The target is a 2OG-Fe(II) oxygenase from Alphaproteobacteria.

Target sequence: MRTLTGDDACAYADAQATRYRPGDFLTAHDDDVAGKHRLYAYVLNFTPAWRPDWGGLLAFHDADGHVSEAYTPTFNALNIFRVPQQHAVTQVASFAGAQRFSITGWIRER

Starting binder: MKHNKNVITTDRETAYEILEIIEERFDKDNASATIMSFDEEMQREIEDFIFRVIVDAKFKDDGFRQ

Co-folded model of the target and the binder:
């Protein structure tokens, strides 16, 4: 395990495996949880091929509730953003021909 | 700000190996879950790898270096 030292220099990543199958989704949230000290959120994509009409998009919301950006899960690509940021994973369509795989987590101060 | 970056995380072969690790994690321990931790040994290796990848990307794009 990496050891982090010093208040200003302390940072580490946590990580979890994720799998979205047809029908799976994650509703809008901003990752801002008191006491978690989350600086950045990330999604590192390992889905070999994906079509945008299959859903499963990483969607970012602006202050008015509109989708400002959305990304397909591109193989070996990193999505990273500052916390807090409203975002969701749109539902993977019932007709999707693949599953969405990624490593997700946060960069934290401690 | 752009939220999707082309980061060289590893070569293509290693990326497919990581995919297999993820798939096996869900197949072995099943089931209906969308989110799972890696096993203990793998968890530490993945966290170290991710931290290096993200730090390198931030330094290149955001100028974190002093």
């Amino acid at each position: 395990m990496r050891t982090l030292t010093g208040d200003d220099a302390c940072a580490y990543a946590d990580a979890q495996a994720t799998r979205y199958r047809p029908g799976d989704f994650l509703t809008a949230h901003d990752d801002d949880v008191a006491g978690k000290h989350r600086l950045y959120a990330y999604v590192l994509n390992f889905t070999p091929a994906w079509r945008p009409d299959w859903g499963g998009l990483l969607a970012f919301h602006d202050a008015d509730g509109h989708v400002s950006e959305a990304y397909t899960p591109t193989f070996n690509a990193l999505n990273i953003f500052r916390v807090p940021q409203q975002h969701a994973v749109t539902q993977v369509a019932s007709f999707a021909g693949a599953q969405r795989f990624s490593i997700t987590g946060w960069i934290r101060e401690r | 700000m752009k939220h999707n970056k082309n980061v060289i995380t590893t070569d293509r072969e290693t990326a497919y190996e990581i995919l297999e690790i993820i798939e096996e994690r869900f197949d072995k321990d099943n089931a209906s879950a969308t989110i799972m931790s890696f096993d203990e040994e793998m968890q530490r290796e993945i966290e170290d790898f991710i931290f290096r990848v993200i730090v390198d990307a931030k330094f290149k794009d955001d100028g974190f270096r002093q």

Nothing here has been measured at the bench: all structures and effects on binding are computational predictions.

## Variant 1: H3I and A15W

Together, H3I and A15W are predicted to weaken binding greatly. In the starting binder, loop residue H3 touches target F60 and hydrogen-bonds to target E69, while A15 in helix 1 nestles against target F46, F75 and N76. The variant has no reliable binding pose. Isoleucine cannot make the side-chain hydrogen bond, and tryptophan may overfill the space alanine occupies. The starting design remains the current lead.

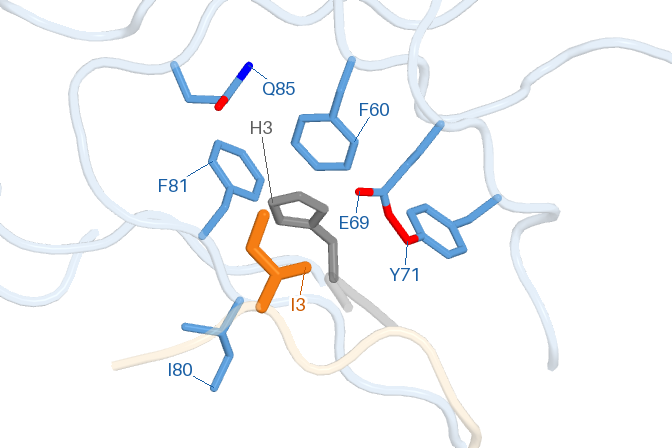
H3I near target F60, E69 and Y71, with the old side chain in gray, the new one in orange and target residues in blue. Throughout, dashed lines are the polar contacts of just the one model drawn; the discussion ignores those that don't recur across predictions.

## Variant 2: F26Q and M36L

The pairing of F26Q with M36L is computed to be strongly unfavorable, and the current lead stands. F26 in helix 1 lies across target A17, T18 and R19, and loop residue M36 pairs its backbone with that of target A17. The variant cannot be placed with confidence. Since leucine can make the same backbone bond, losing the aromatic ring seems the likelier cause.

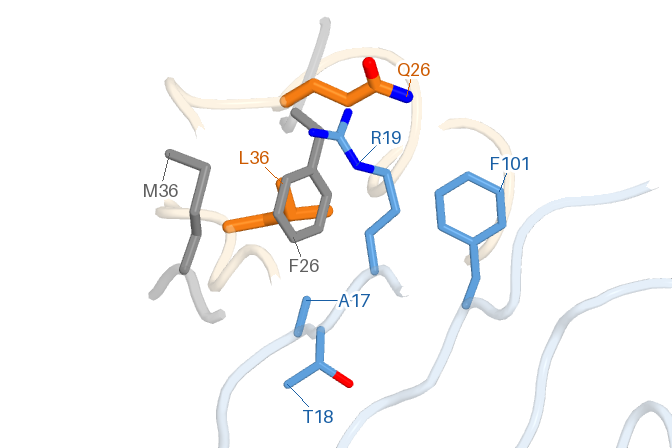
F26Q and M36L beside target A17, T18, R19 and F101.

## Variant 3: R12H and I22L

R12H and I22L, both in helix 1, are predicted to weaken binding and are not kept. R12 rests against target F75, whereas H12 finds no lasting partner. The binder adopts a different pose, in which position 22 leaves target F46, F101 and I103 for target L44 and N76. Isoleucine's shape may suit that hydrophobic patch better, though either substitution could drive the move.

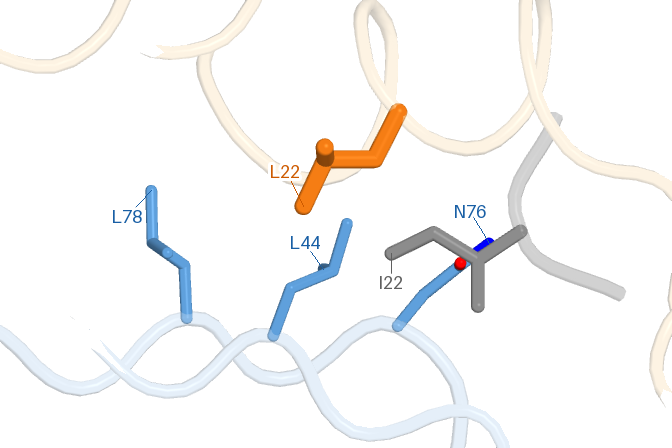
I22L with target L44, N76 and L78, the old binder overlaid on the new pose.

## Variant 4: L19V and F51H

With L19V and F51H, binding is predicted to weaken sharply, so neither is retained. L19 in helix 1 reaches target F46, P48 and F101, and F51 in helix 2 meets target A11. No dependable pose emerges for the variant. A shorter side chain on one helix and a more polar ring on the other plausibly erode the hydrophobic contact of both.

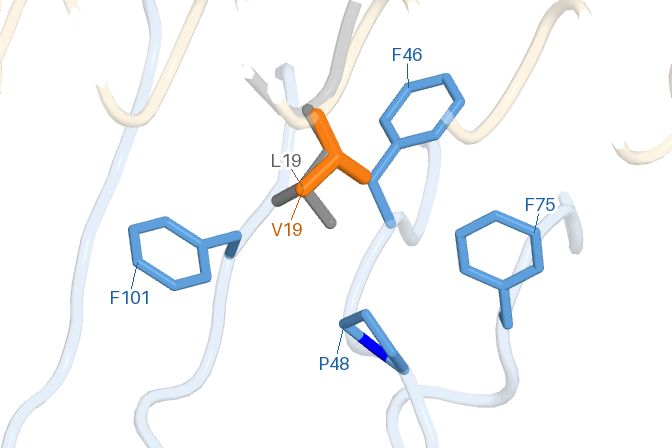
L19V among target F46, P48, F75 and F101.

## Variant 5: F38K and E47R

Combining F38K and E47R is computed to be highly unfavorable. Loop residue F38 covers target Q16, A17 and I103, and E47 in helix 2 sits against target D14. Arginine might seem a natural partner for that aspartate, but the variant's placement is too uncertain to show a salt bridge. Any benefit could be masked by putting a charged lysine where the ring was. The current lead is unchanged.

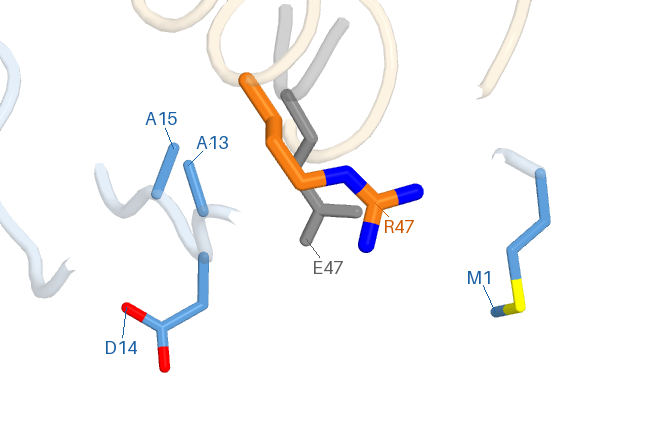
E47R near target A13, D14 and A15, the variant overlaid on the earlier design's pose.

## Variant 6: A15F and F64Y

A large weakening of binding is predicted for A15F with F64Y, and both are dropped. Binder A15 faces target F46, F75 and N76, while F64 in the C-terminal loop touches target Y40. As in variant 1, a design with a bulky ring at position 15 lacks a trustworthy pose. This suggests there is little room there, although neither variant tests that substitution alone.

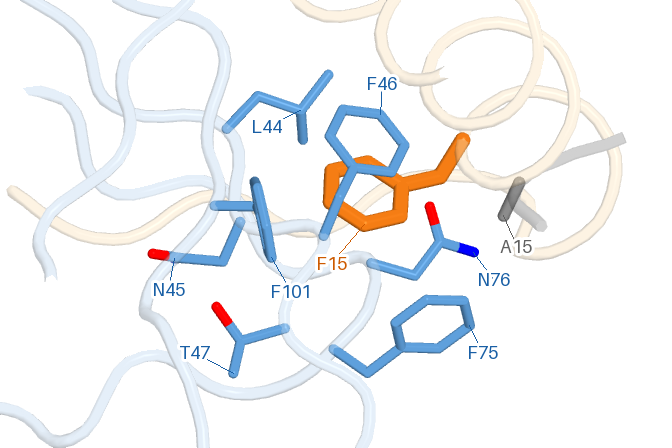
A15F with target F46, F75 and N76, the variant superposed on the earlier design's pose.

## Variant 7: L19I and A33E

L19I plus A33E is computed to be unfavorable, leaving the current lead in place. The pose changes: I19 keeps target F46 but trades target P48 and F101 for N76. In the loop, the backbone hydrogen bond from A33 to target R19 disappears, and E33 makes no stable contact. Either the altered branching in the helix or the added loop charge could be responsible.

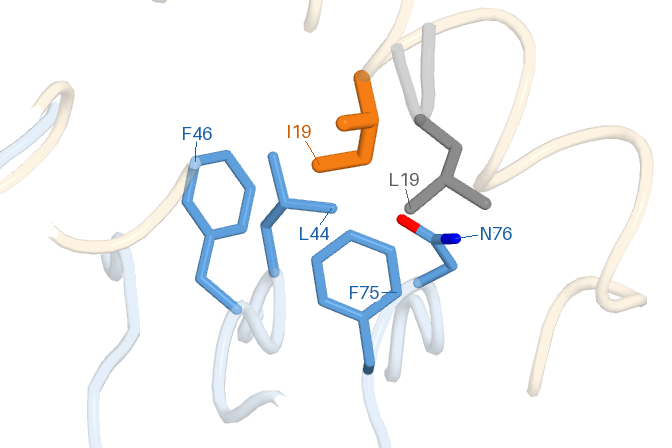
L19I beside target L44, F46, F75 and N76, the old binder overlaid on the new pose.

## Variant 8: K2E and L19I

When K2E accompanies L19I, binding is predicted to weaken greatly, and the pair is discarded. K2, in the N-terminal loop, has no persistent target contact, so the contacts do not explain its role. The variant has no well-defined pose. Every replacement of L19 so far appears in a poorer design, hinting that leucine best fits target F46, P48 and F101.

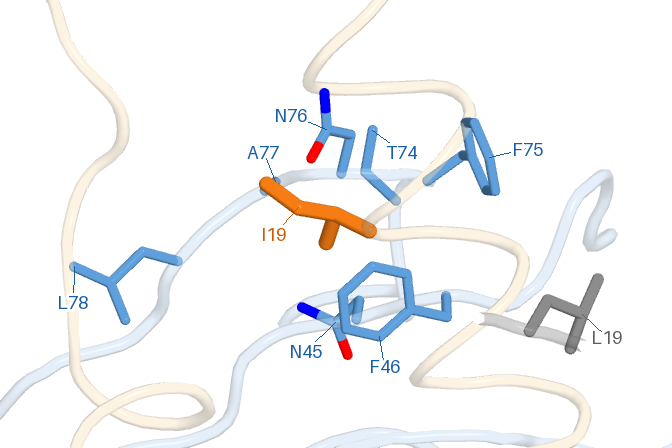
L19I near target F46, F75 and N76, the variant superposed on the earlier design's pose.

## Variant 9: T10N and I46Y

T10N and I46Y are computed to be very unfavorable and are not carried forward. The backbone of loop residue T10 hydrogen-bonds to target N76, and I46 in helix 2 leans on target I103. The variant does not dock convincingly. Tyrosine may be too large or polar for that aliphatic contact, and asparagine may change the loop's preferred shape.

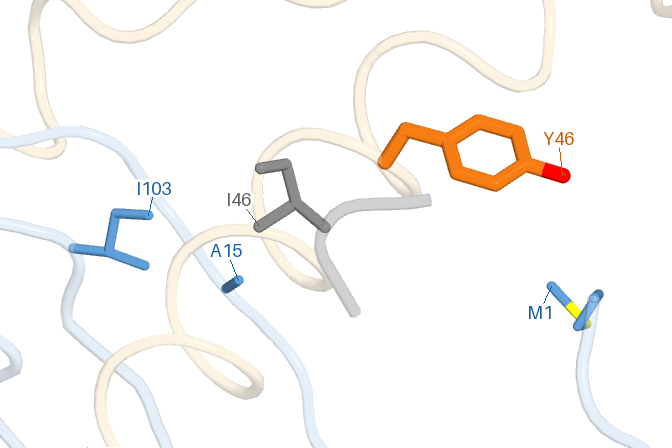
I46Y with target M1, A15 and I103, the variant overlaid on the earlier design's pose.

## Variant 10: E23Q and F51P

Introducing E23Q and F51P is predicted to weaken binding severely. E23 in helix 1 contacts target F101 and F51 contacts target A11, but the variant has no credible pose for comparison. Glutamine preserves glutamate's size, so proline is the stronger suspect: it removes both the ring and a backbone NH that helps hold helix 2 together. The current lead stays.

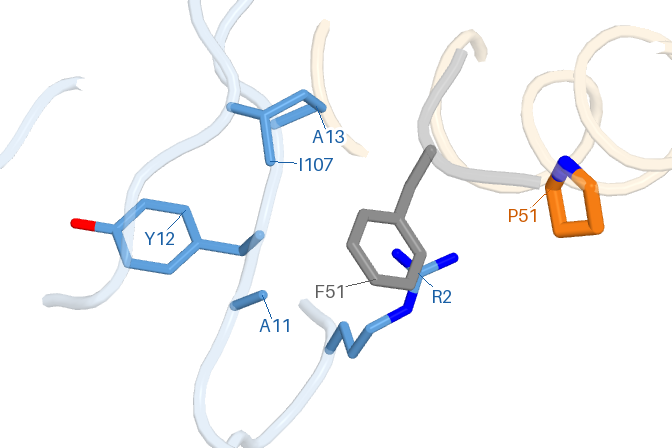
F51P near target A11, Y12, A13 and I107, the variant superposed on the earlier design's pose.

## Variant 11: S32A and K58Q

The computed effect of S32A with K58Q is strongly unfavorable, so the starting design is still the current lead. Loop residue S32 hydrogen-bonds to target R21 through its backbone, which alanine could also do, and K58 in helix 2 has no consistent target partner. The variant's pose is unresolved, a result these contacts do not explain.

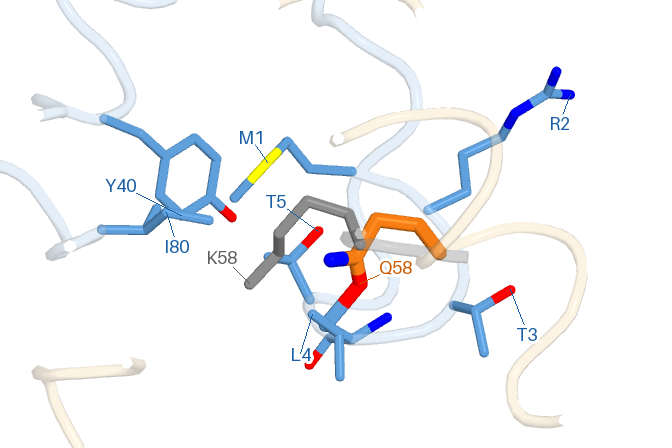
K58Q with target L4, T5, Y40 and I80.

## Variant 12: N6W and S32G

Together, N6W and S32G are predicted to strengthen binding greatly. In the binder's strand, N6 only grazes target A77. W6 instead lies against target Y40, I80 and R82 and pairs its backbone with that of target I80. G32 retains the backbone bond to target R21.

The pose shifts, with binder N4 gaining a backbone pairing with target R82, and binder K5 meeting target F60 and E69. Binder I54 loses target I107. The broad indole ring plausibly anchors the strand along the target's sheet, though glycine's flexibility may also help. This variant becomes the current lead, with both substitutions carried forward.

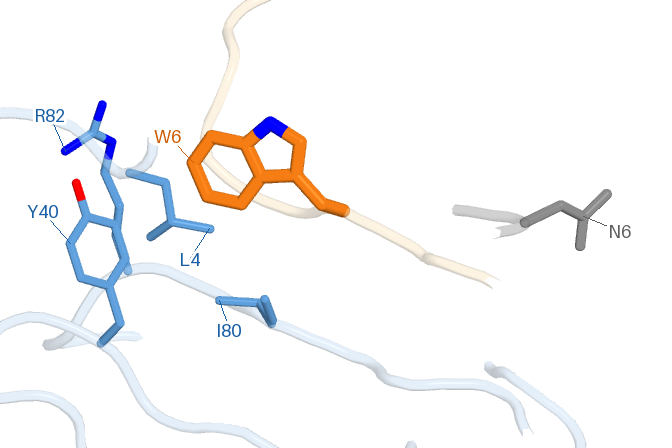
N6W among target L4, Y40, I80 and R82, the old binder overlaid on the new pose.

## Variant 13: W6V and R12I

Relative to the new lead, W6V with R12I is computed to be unfavorable and is set aside. V6 keeps the backbone pairing with target I80 but loses the ring's contacts with target Y40, I80 and R82, which binder M1 now touches. Position 12 moves from target F75 to N76. The result suggests that tryptophan's side chain matters beyond strand pairing, although R12I may share the cost.

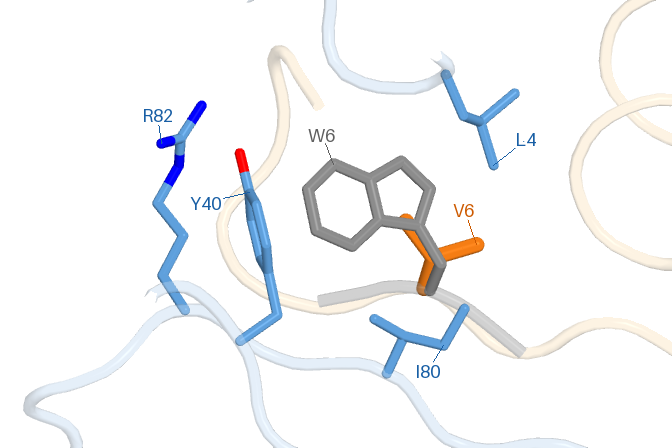
W6V beside target L4, Y40, I80 and R82.

## Variant 14: M36L and Q43E

M36L plus Q43E is computed to be favorable, and this variant becomes the current lead. L36 preserves the backbone pairing with target A17 but gives up methionine's packing there. E43 in helix 2 still touches target A15 and hydrogen-bonds to its backbone, and now also meets target D14. Elsewhere, binder N4 gains contact and a hydrogen bond with target Q85, while binder N30 and A31 lose backbone bonds to target R19, and A31 also to target R21.

The contacts do not clearly explain the gain, particularly with a glutamate approaching an aspartate. The tolerance of M36L here does point toward F26Q as the problem in variant 2, albeit in a different background.

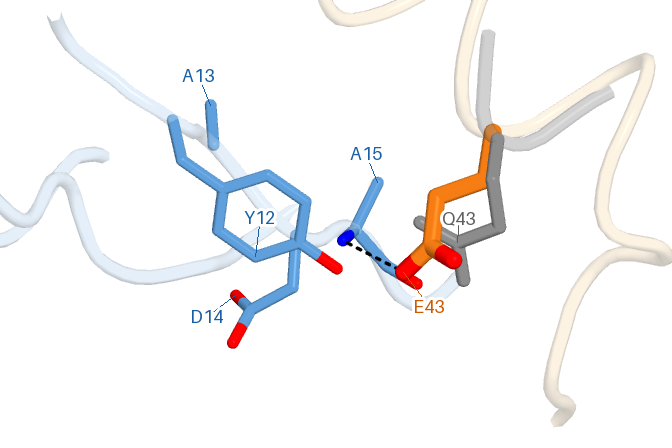
Q43E alongside target Y12, A13, D14 and A15.

## Variant 15: K5R and I8V

The strand substitutions K5R and I8V are predicted to leave binding essentially unchanged, and the current lead is retained. Like lysine, R5 forms a salt bridge with target E69, hydrogen-bonds to target Q85 and touches target F60 and F81, though it loses target Y71. V8 maintains the backbone pairing with target L78. Binder N4 gives up some contact with target Q85 and gains a hydrogen bond to target R82. Conserving the charge and strand pairing appears to be enough.

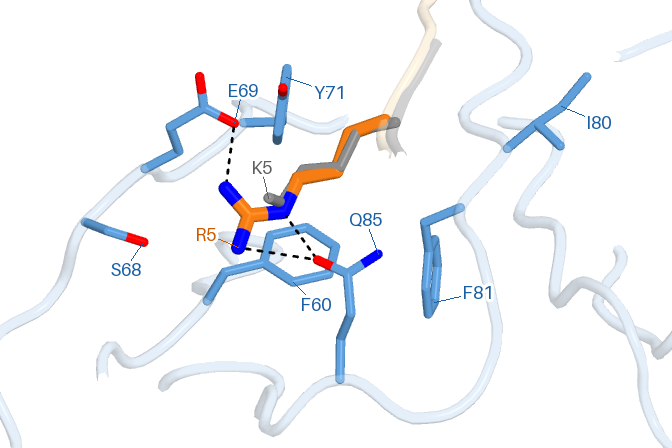
K5R among target F60, E69, Y71, F81 and Q85.

## Variant 16: E47S and I54F

With E47S and I54F in helix 2, binding is predicted to weaken, and neither is adopted. S47 still hydrogen-bonds to the backbone of target A13 and adds contact with target Y12. F54 keeps target I80 but exchanges target L4 for Y40. Among other rearrangements, target A13 loses binder F51 and gains binder I50, and binder T34 loses its hydrogen bond to target R21. The larger ring may disturb how the helix sits, but the mixed gains and losses single out no cause.

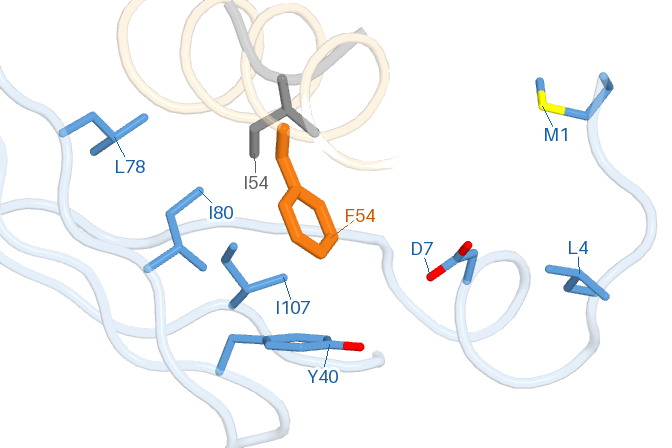
I54F near target L4, Y40, L78 and I80.

## Variant 17: F51I and D62R

F51I and D62R, both in helix 2, are computed to be unfavorable, so the current lead holds. F51 spans target A11, Y12, A13 and I107, whereas I51 keeps none of these contacts. Position 62 has no regular target partner in either form. Binder E43 also loses its packing with target D14 and A15 while sitting near the like charge of D14. The simplest inference is that isoleucine lacks the ring's reach.

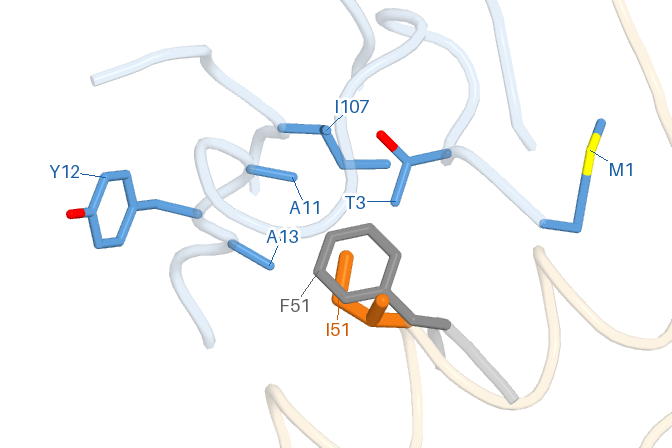
F51I with target A11, Y12, A13 and I107.

## The resulting design

The best design overall is variant 14, which carries N6W, S32G, M36L and Q43E and is predicted to bind far more strongly than the starting binder.

Final binder: MKHNKWVITTDRETAYEILEIIEERFDKDNAGATILSFDEEMEREIEDFIFRVIVDAKFKDDGFRQ

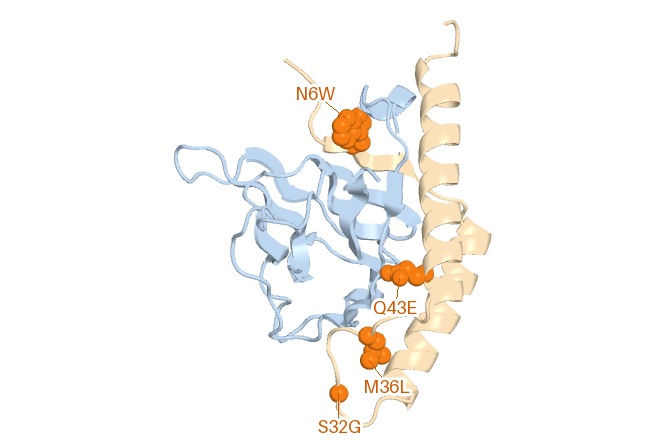
The whole final complex, with the target in pale blue, the binder in pale orange and side chains that differ from the start as orange spheres.

## What this target wants from a binder

The predictions favor an N-terminal segment that runs along the target's sheet, with binder positions 4, 6, 8 and 10 pairing backbones with target R82, I80, L78 and N76. On that segment they favor a large aromatic at 6, covering target Y40, I80 and R82, and a long positive side chain at 5, facing target E69. Lysine or arginine serves at 5, and isoleucine or valine at 8.

In helix 1, the favored pattern is a small residue at 15, leucine at 19 and isoleucine at 22, all around target F46, with phenylalanine at 26 over target A17 to R19 and arginine at 12 against target F75. The following loop holds target A17, R19 and R21 largely through its backbone, accommodating glycine at 32 and leucine at 36, while F38 supplies a ring against target I103. Helix 2 is modelled best with aliphatic residues at 46, 50 and 54, phenylalanine at 51, and hydrogen-bonding side chains at 43 and 47 facing the backbone of target A15 and A13.

The predictions argue against bulky rings at binder positions 15, 46 and 54, beta-branched residues at 19, polar replacements for F26, F38 or F51, proline within helix 2, and smaller side chains at 6 or 51. Because every variant changes two residues, each of these preferences is an inference from paired substitutions.